Nanobody design against a PadR family transcriptional regulator

The target is a PadR family transcriptional regulator from the DPANN group, possibly a single domain of it. The binding site spans a helical surface, a strand and the loop leading into that strand.

Target sequence: MANKRGRVVGSLIRDNVVELLYFMEKSHAYEIAKTYKKVFGPISIRSVYYNLKKGQELGIFEVKEIQKVEGNFSWGSTAQRICYGLTDKAEPKINPKLKDIITKARSN

Starting nanobody (VHH): DVQLQESGGGLVQAGGSLRLSCAASGSISSFIEVGWWRQAPGKEREFVARIIDGGPPDLADSVKGRFTISIDSAENTLALQMNRLKPEDTAVYYCFAIGDLLYWGQGTQVTVSS

Predicted complex (target, then binder):
Amino acid sequence: MANKRGRVVGSLIRDNVVELLYFMEKSHAYEIAKTYKKVFGPISIRSVYYNLKKGQELGIFEVKEIQKVEGNFSWGSTAQRICYGLTDKAEPKINPKLKDIITKARSN
Amino acid sequence: DVQLQESGGGLVQAGGSLRLSCAASGSISSFIEVGWWRQAPGKEREFVARIIDGGPPDLADSVKGRFTISIDSAENTLALQMNRLKPEDTAVYYCFAIGDLLYWGQGTQVTVSS
């Protein structure tokens, strides 16, 4: 059972991730964390991942794409990049001040 | 590169037990999430069990009370203990780990005969 304080904190972070995904359209957890740090301040990849999973349970995020990653994988092992995006149930605030900031943060 | 290798699959009679292991080339405890999915012939891949960030296990309803997932830090392995196996547990079982990417093992076949 999730900690009630954790759910409150996750909701705040999750709202920020909603804004990022609105402007980025789709992205994977690593890029989301990197962009989040530039726009909103410090965050761990684990916190981003937790909020993506919770948002999937709530129906506001969904997997948009799964990309196979080429590399030297033995034993038939494979790797994938999971790209997340918003569903129709997401309610982004669409803060226009963030559009340019997110676009620049993503590019650099 | 992260490599995952499953072992412990095989043929077992209904009601029996199997223990699957997943060895990782990196520290299993360093991944954000580790766990198991399975795929029966002609069916979509099904979630079985996971551990997120060292927290309590999360198991699919269909296996709760029968399966146990754990990390053995000393052996650097992820284990899935499967008890009271049923024919519907027959599937290829895949170990997965999430870090910078989602990594999958090659899968190990589990066959439960009636």
């Amino acid at each position: 059972m999730a900690n009630k304080r954790g759910r409150v904190v996750g909701s705040l972070i999750r709202d920020n991730v909603v804004e990022l995904l609105y402007f980025m359209e789709k992205s994977h957890a690593y890029e989301i964390a990197k962009t989040y740090k530039k726009v909103f301040g410090p965050i761990s990849i684990r916190s981003v991942y937790y909020n993506l999973k919770k948002g999937q349970e709530l129906g506001i995020f969904e997997v948009k794409e799964i990309q196979k990653v080429e590399g030297n994988f033995s034993w038939g092992s494979t790797a994938q990049r999971i790209c997340y995006g918003l569903t129709d149930k997401a309610e982004p605030k669409i803060n226009p001040k963030l559009k340019d900031i997110i676009t620049k943060a993503r590019s650099n | 590169d992260v490599q995952l290798q499953e072992s412990g699959g095989g043929l077992v009679q209904a009601g029996g037990s199997l223990r699957l292991s997943c060895a990782a080339s990196g520290s299993i405890s360093s991944f954000i999430e580790v766990g198991w999915w399975r795929q029966a012939p002609g069916k979509e891949r099904e979630f079985v069990a996971r551990i997120i960030d060292g927290g309590p296990p999360d198991l699919a309803d269909s296996v709760k009370g029968r399966f146990t997932i754990s990390i053995d830090s000393a052996e650097n392995t992820l284990a899935l203990q499967m008890n009271r196996l049923k024919p519907e547990d027959t599937a290829v079982y895949y170990c997965f780990a999430i870090g910078d990417l989602l990594y999958w093992g090659q899968g190990t076949q589990v066959t439960v005969s009636s």

Numbering is sequential along each chain and follows no antibody scheme. All structures and binding outcomes here are computed, not measured.

At the start, the binder's CDR1 lies against target helix residues I45, R46 and Y49. Binder L102 and W104 pair backbone to backbone with target Q80 and T78, while the binder's N-terminus meets target loop residues N72 to W75. Each mutant carries substitutions in the binder and is compared with the working design, the best one so far.

1. I to L at position 32, in CDR1: the predicted interface is likely better than the starting design's. Both side chains rest against target I45, R46 and Y49, so the contacts do not explain the gain, though leucine's branching farther from the backbone may fit this helix better. L32 is carried forward.

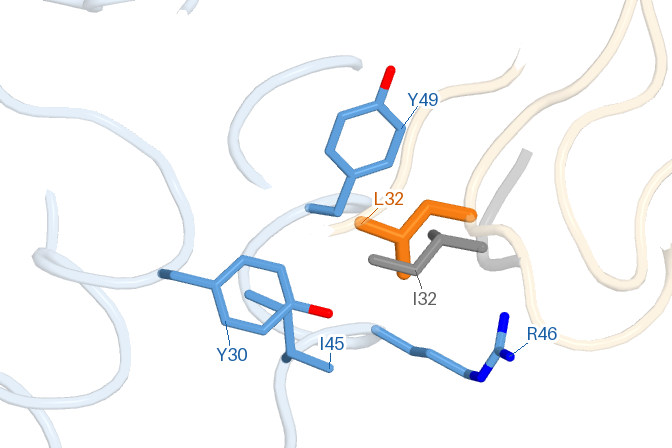
I to L at position 32, with the old side chain gray, the new one orange, and target Y30, I45, R46 and Y49 blue. Only one of the repeated predictions is pictured each time, with dashes for its possible hydrogen bonds; some don't hold up in repeat predictions, and the text doesn't count them.

2. S to G at position 29 and L to K at position 32: in the modelled complex, this mutant binds far less favorably than the working design. No reliable binding arrangement emerges. Binder S29 only grazes target R46, whereas L32 occupies a largely nonpolar patch. A charge there is a plausible cause, although glycine could also loosen CDR1.

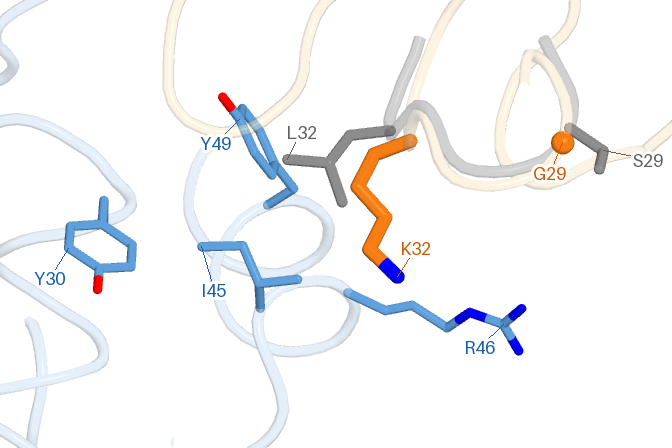
L to K at position 32 and S to G at position 29, with target Y30, I45, R46 and Y49.

3. S to E at position 30 and R to D at position 50: we'd expect weaker binding than the working design's. Binder position 30 keeps its backbone hydrogen bond to target R46. Binder R50 sits near the like charge of target K53, but D50 finds no lasting contact, so reversing the charge produces no salt bridge.

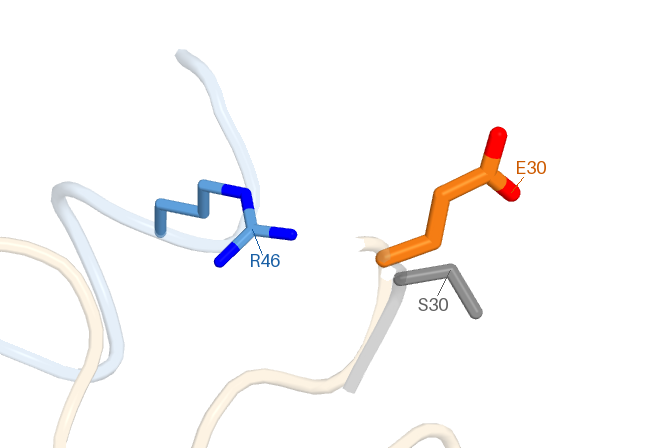
S to E at position 30, with target R46.

4. D to A at position 100 and L to Y at position 101, both in CDR3, lower predicted affinity relative to the working design. Alanine still touches target Y30. Tyrosine keeps leucine's contacts with target V69, Q80 and R81 but loses A79, so the ring may fit the strand less well. The loss of aspartate could also matter.

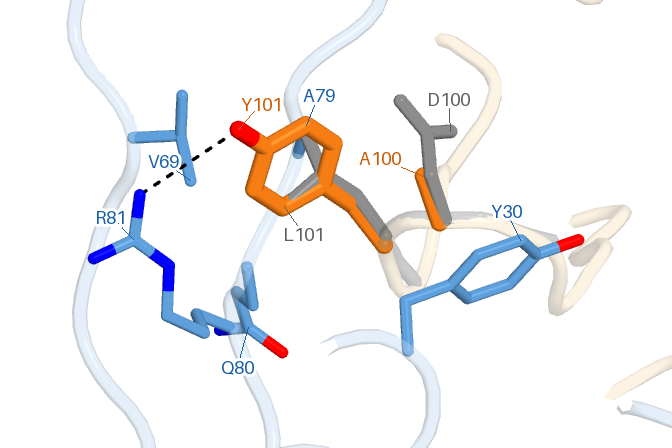
L to Y at position 101 and D to A at position 100, with target Y30, V69, A79, Q80 and R81.

5. Given S to L at position 30 and D to E at position 100, predicted binding stays about level. Binder position 30 still bonds to target R46 through its backbone, which may explain the tolerance, and the longer acid still meets target Y30. Neither substitution is kept.

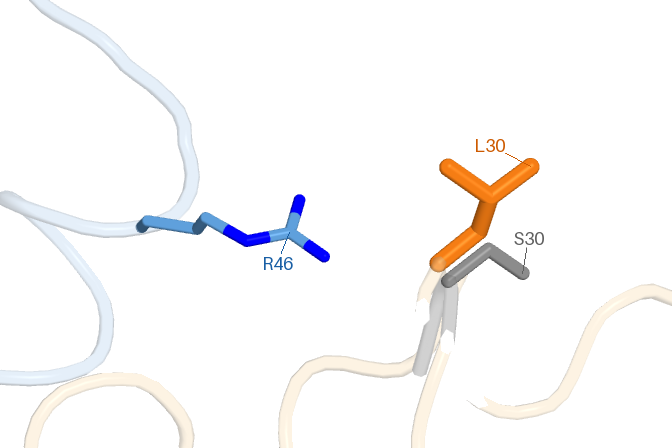
S to L at position 30, with target R46.

6. Introduce D to E at position 100 and Y to W at position 103, and there is no clear shift in predicted binding. Contact with target Y30 persists. Tryptophan keeps target A79 but leaves F73, and binder F31 loses its backbone bond to target R46, apparently at little net cost. The working design is unchanged.

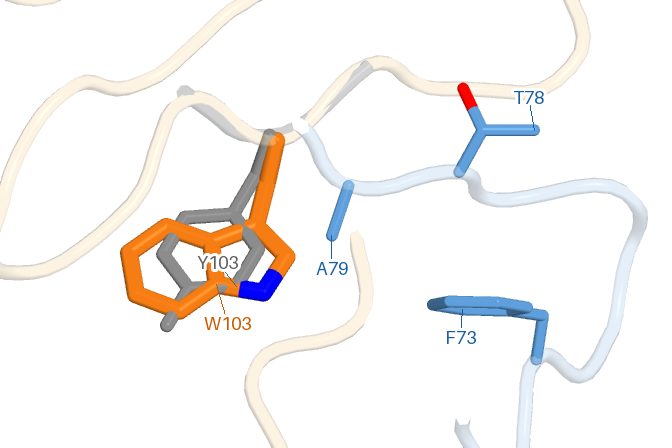
Y to W at position 103, with target F73, T78 and A79.

7. D to S at position 100 and L to F at position 102: the predicted interface is likely far worse than the working design's. Binder D100 normally touches target Y30, while L102 pairs with target Q80 and lies against I82. The mutant cannot be placed with confidence, so contacts cannot show which substitution is responsible.

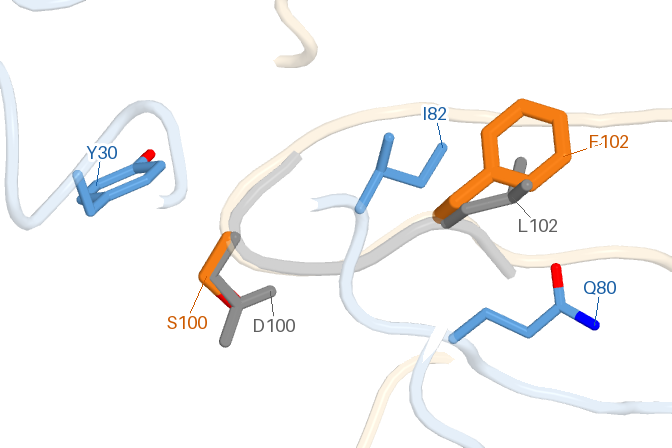
L to F at position 102 and D to S at position 100, with target Y30, Q80 and I82.

8. S to T at position 29 and L to F at position 102: the modelled mutant binds less favorably than the working design. Threonine gains a backbone bond to target R46. Phenylalanine keeps the strand pairing and target I82 but stops packing against Q80, and binder W104 trades its hydrogen bond to target Q80 for packing. The ring may disturb the fit along the strand.

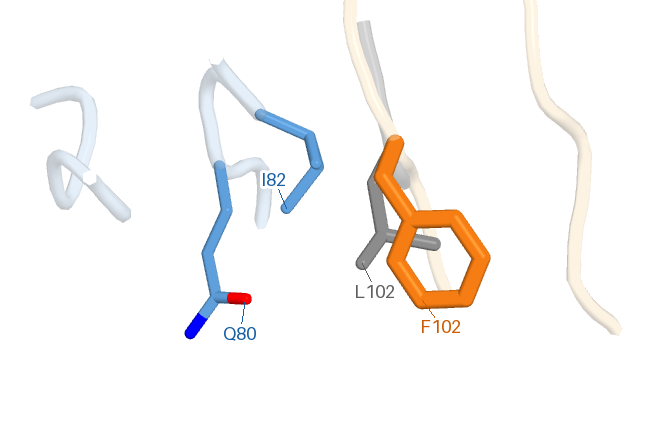
L to F at position 102, with target Q80 and I82.

9. For L to I at position 102 alone, we'd expect weaker binding than the working design's. The backbone bond to target Q80 and the contact with I82 survive, but packing against Q80 is again lost. This suggests that side-chain shape matters here, and that being hydrophobic is not enough.

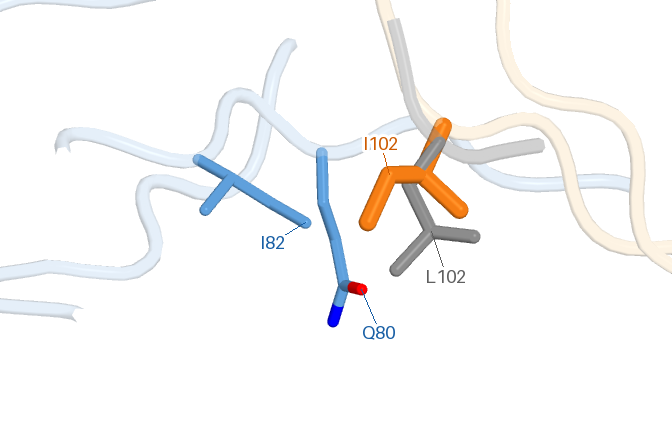
L to I at position 102, with target Q80 and I82.

10. L to S at position 32 and D to P at position 100 sharply lower predicted affinity from the working design's, leaving no trustworthy model of the complex. Serine is probably too small and polar to replace leucine against target I45, R46 and Y49. Proline could also distort CDR3 beside target Y30.

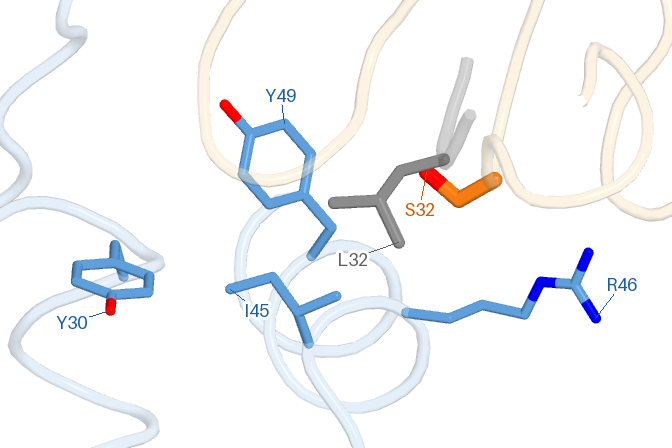
L to S at position 32, with target Y30, I45, R46 and Y49.

11. Given I to V at position 98 and L to D at position 102, predicted binding rises. Valine still touches target Y49. Aspartate retains leucine's contacts with target Q80 and I82 and adds hydrogen bonds to target H28 and the I82 backbone, reaching polar groups that leucine cannot satisfy. Elsewhere, binder I52 gains target Y49, while binder L101 loses target A79 and Q80. Both substitutions are carried forward.

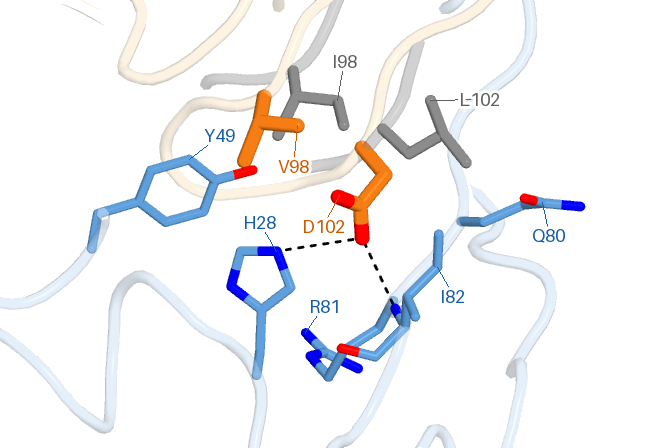
L to D at position 102 and I to V at position 98, with target H28, Y49, Q80, R81 and I82.

12. Introduce S to L at position 30 and Y to F at position 103, and the result is a steep decline in predicted binding. The binder's placement becomes uncertain. In the working design, its S30 backbone bonds to target R46 and its Y103 touches target F73 and A79. Both positions tolerate changes in mutants 5 and 6, so the size of this loss is unexplained.

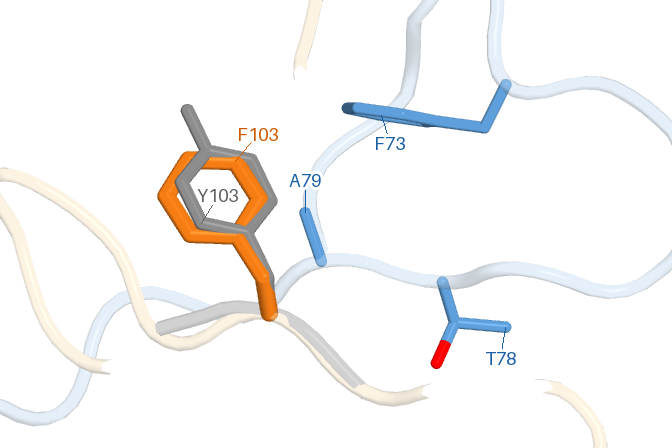
Y to F at position 103, laid onto the working design's pose, with target F73, T78 and A79.

13. S to T at position 29 and D to L at position 102: the predicted interface is likely worse than the working design's. Threonine keeps the backbone bond that binder S29 now makes to target R46. Leucine gives up the hydrogen bonds to target H28 and I82, which supports a role for aspartate without isolating it.

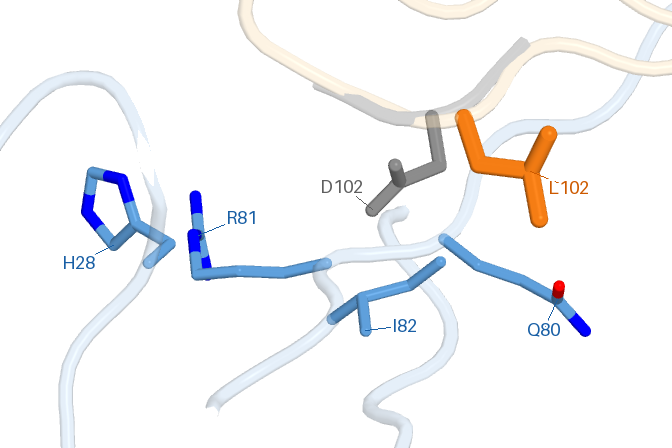
D to L at position 102, with target H28, Q80, R81 and I82.

14. S to V at position 29 and Y to V at position 103: in the modelled complex, binding is less favorable than the working design's. Binder V29 loses the bond to target R46, and V103 only skims the target, apparently too short to cover F73 and A79 as the ring does. Binder W104 also loses its hydrogen bond to target Q80.

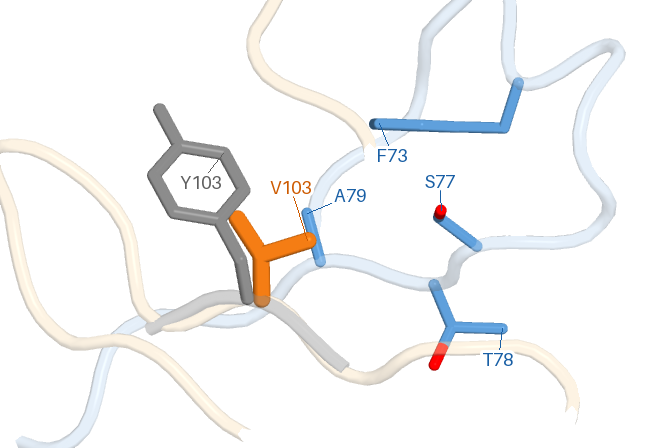
Y to V at position 103, with target F73, S77, T78 and A79.

15. For S to W at position 29 and E to V at position 33, we'd expect much weaker binding than the working design's. No dependable complex is predicted. Valine cannot reproduce the hydrogen bond from binder E33 to target Y49, and tryptophan might crowd CDR1 near target R46.

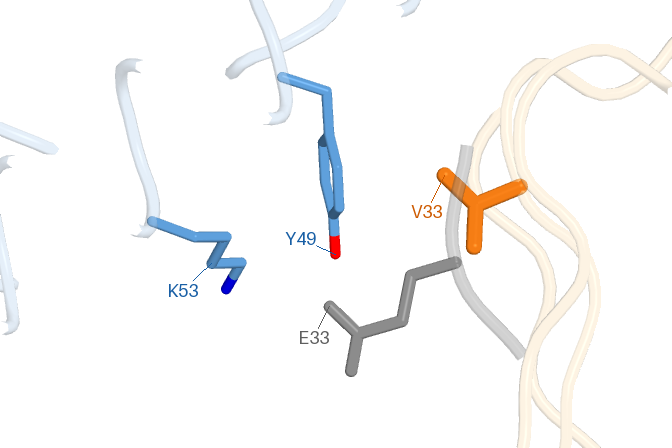
E to V at position 33, with target Y49 and K53.

16. S to L at position 29 keeps predicted affinity near the working design's. The bond to target R46 comes from the backbone and survives the larger side chain. The working design retains serine.

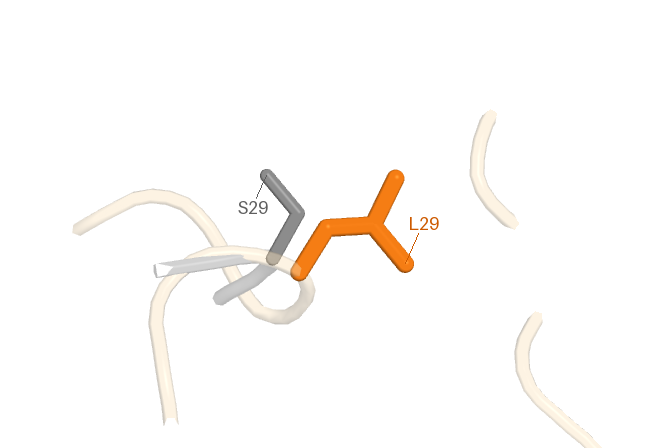
S to L at position 29, with no target residue close enough to be drawn.

17. Given E to I at position 33 alone, predicted binding drops steeply, and the binder has no convincing placement. Glutamate both lies against target Y49 and hydrogen bonds to it. Isoleucine, like valine in mutant 15, cannot make that bond, suggesting that this polar contact helps anchor CDR1.

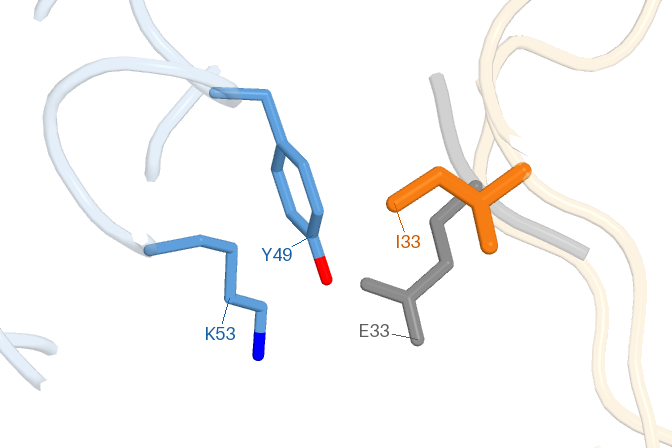
E to I at position 33, with target Y49 and K53.

18. Introduce S to E at position 29 and D to W at position 53, and predicted binding improves. Glutamate keeps the backbone bond to target R46. In CDR2, tryptophan gives up aspartate's salt bridge but still lies against that arginine, a common partner for aromatic rings. Binder S25 and F96 gain contacts with target W75 and I82, respectively. Both substitutions are carried forward.

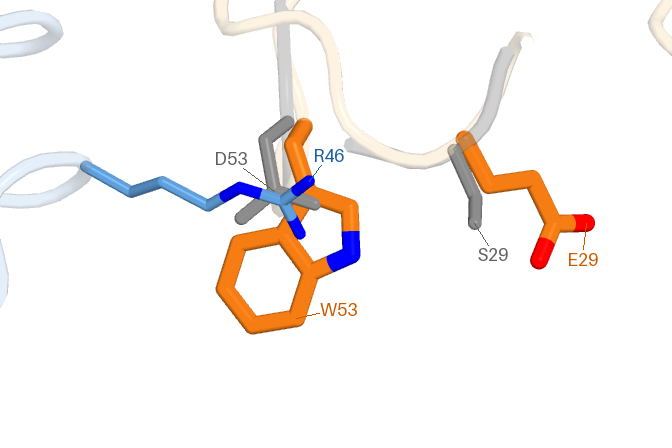
D to W at position 53 and S to E at position 29, with target R46.

19. W to D at position 53: the predicted interface is likely worse than the working design's, even though the salt bridge to target R46 returns. With binder E29 held constant, this isolates a benefit from tryptophan. Its broad ring may offer the arginine more than a salt bridge that competes with water. W53 stays.

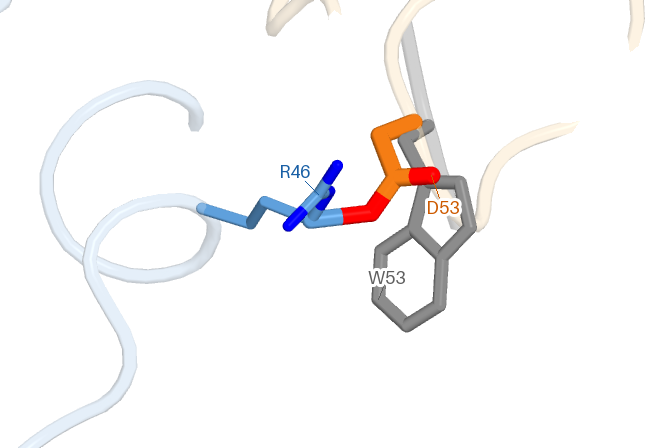
W to D at position 53, with target R46.

The best design overall is mutant 18: DVQLQESGGGLVQAGGSLRLSCAASGSIESFLEVGWWRQAPGKEREFVARIIWGGPPDLADSVKGRFTISIDSAENTLALQMNRLKPEDTAVYYCFAVGDLDYWGQGTQVTVSS

It differs from the start by E29, L32, W53, V98 and D102. It is predicted to bind far better than the starting design, with moderate confidence in the modelled interface.

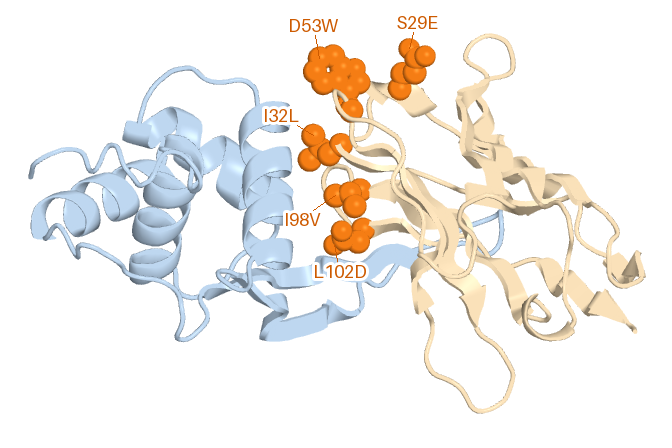
The final complex, with the target pale blue, the binder pale orange and the side chains that differ from the start as orange spheres.

On the target's helical surface, the predictions favor leucine at binder position 32 against target I45, R46 and Y49, glutamate at 33 to hydrogen bond with target Y49, and tryptophan at 53 against target R46. Binder positions 29 and 30 interact through their backbones and accept some variety. Along the target strand, the predictions favor keeping the backbone pairing of binder positions 102 and 104, with aspartate at 102 reaching target H28 and I82, leucine at 101, and tyrosine or tryptophan at 103. These side-chain preferences along the strand rest on paired substitutions.

The predictions disfavor isoleucine at binder positions 33 and 102 and a return to aspartate at 53. Less certainly, because each comes with a second substitution, they also disfavor lysine or serine at 32, valine at 33, phenylalanine at 102, and valine or phenylalanine at 103.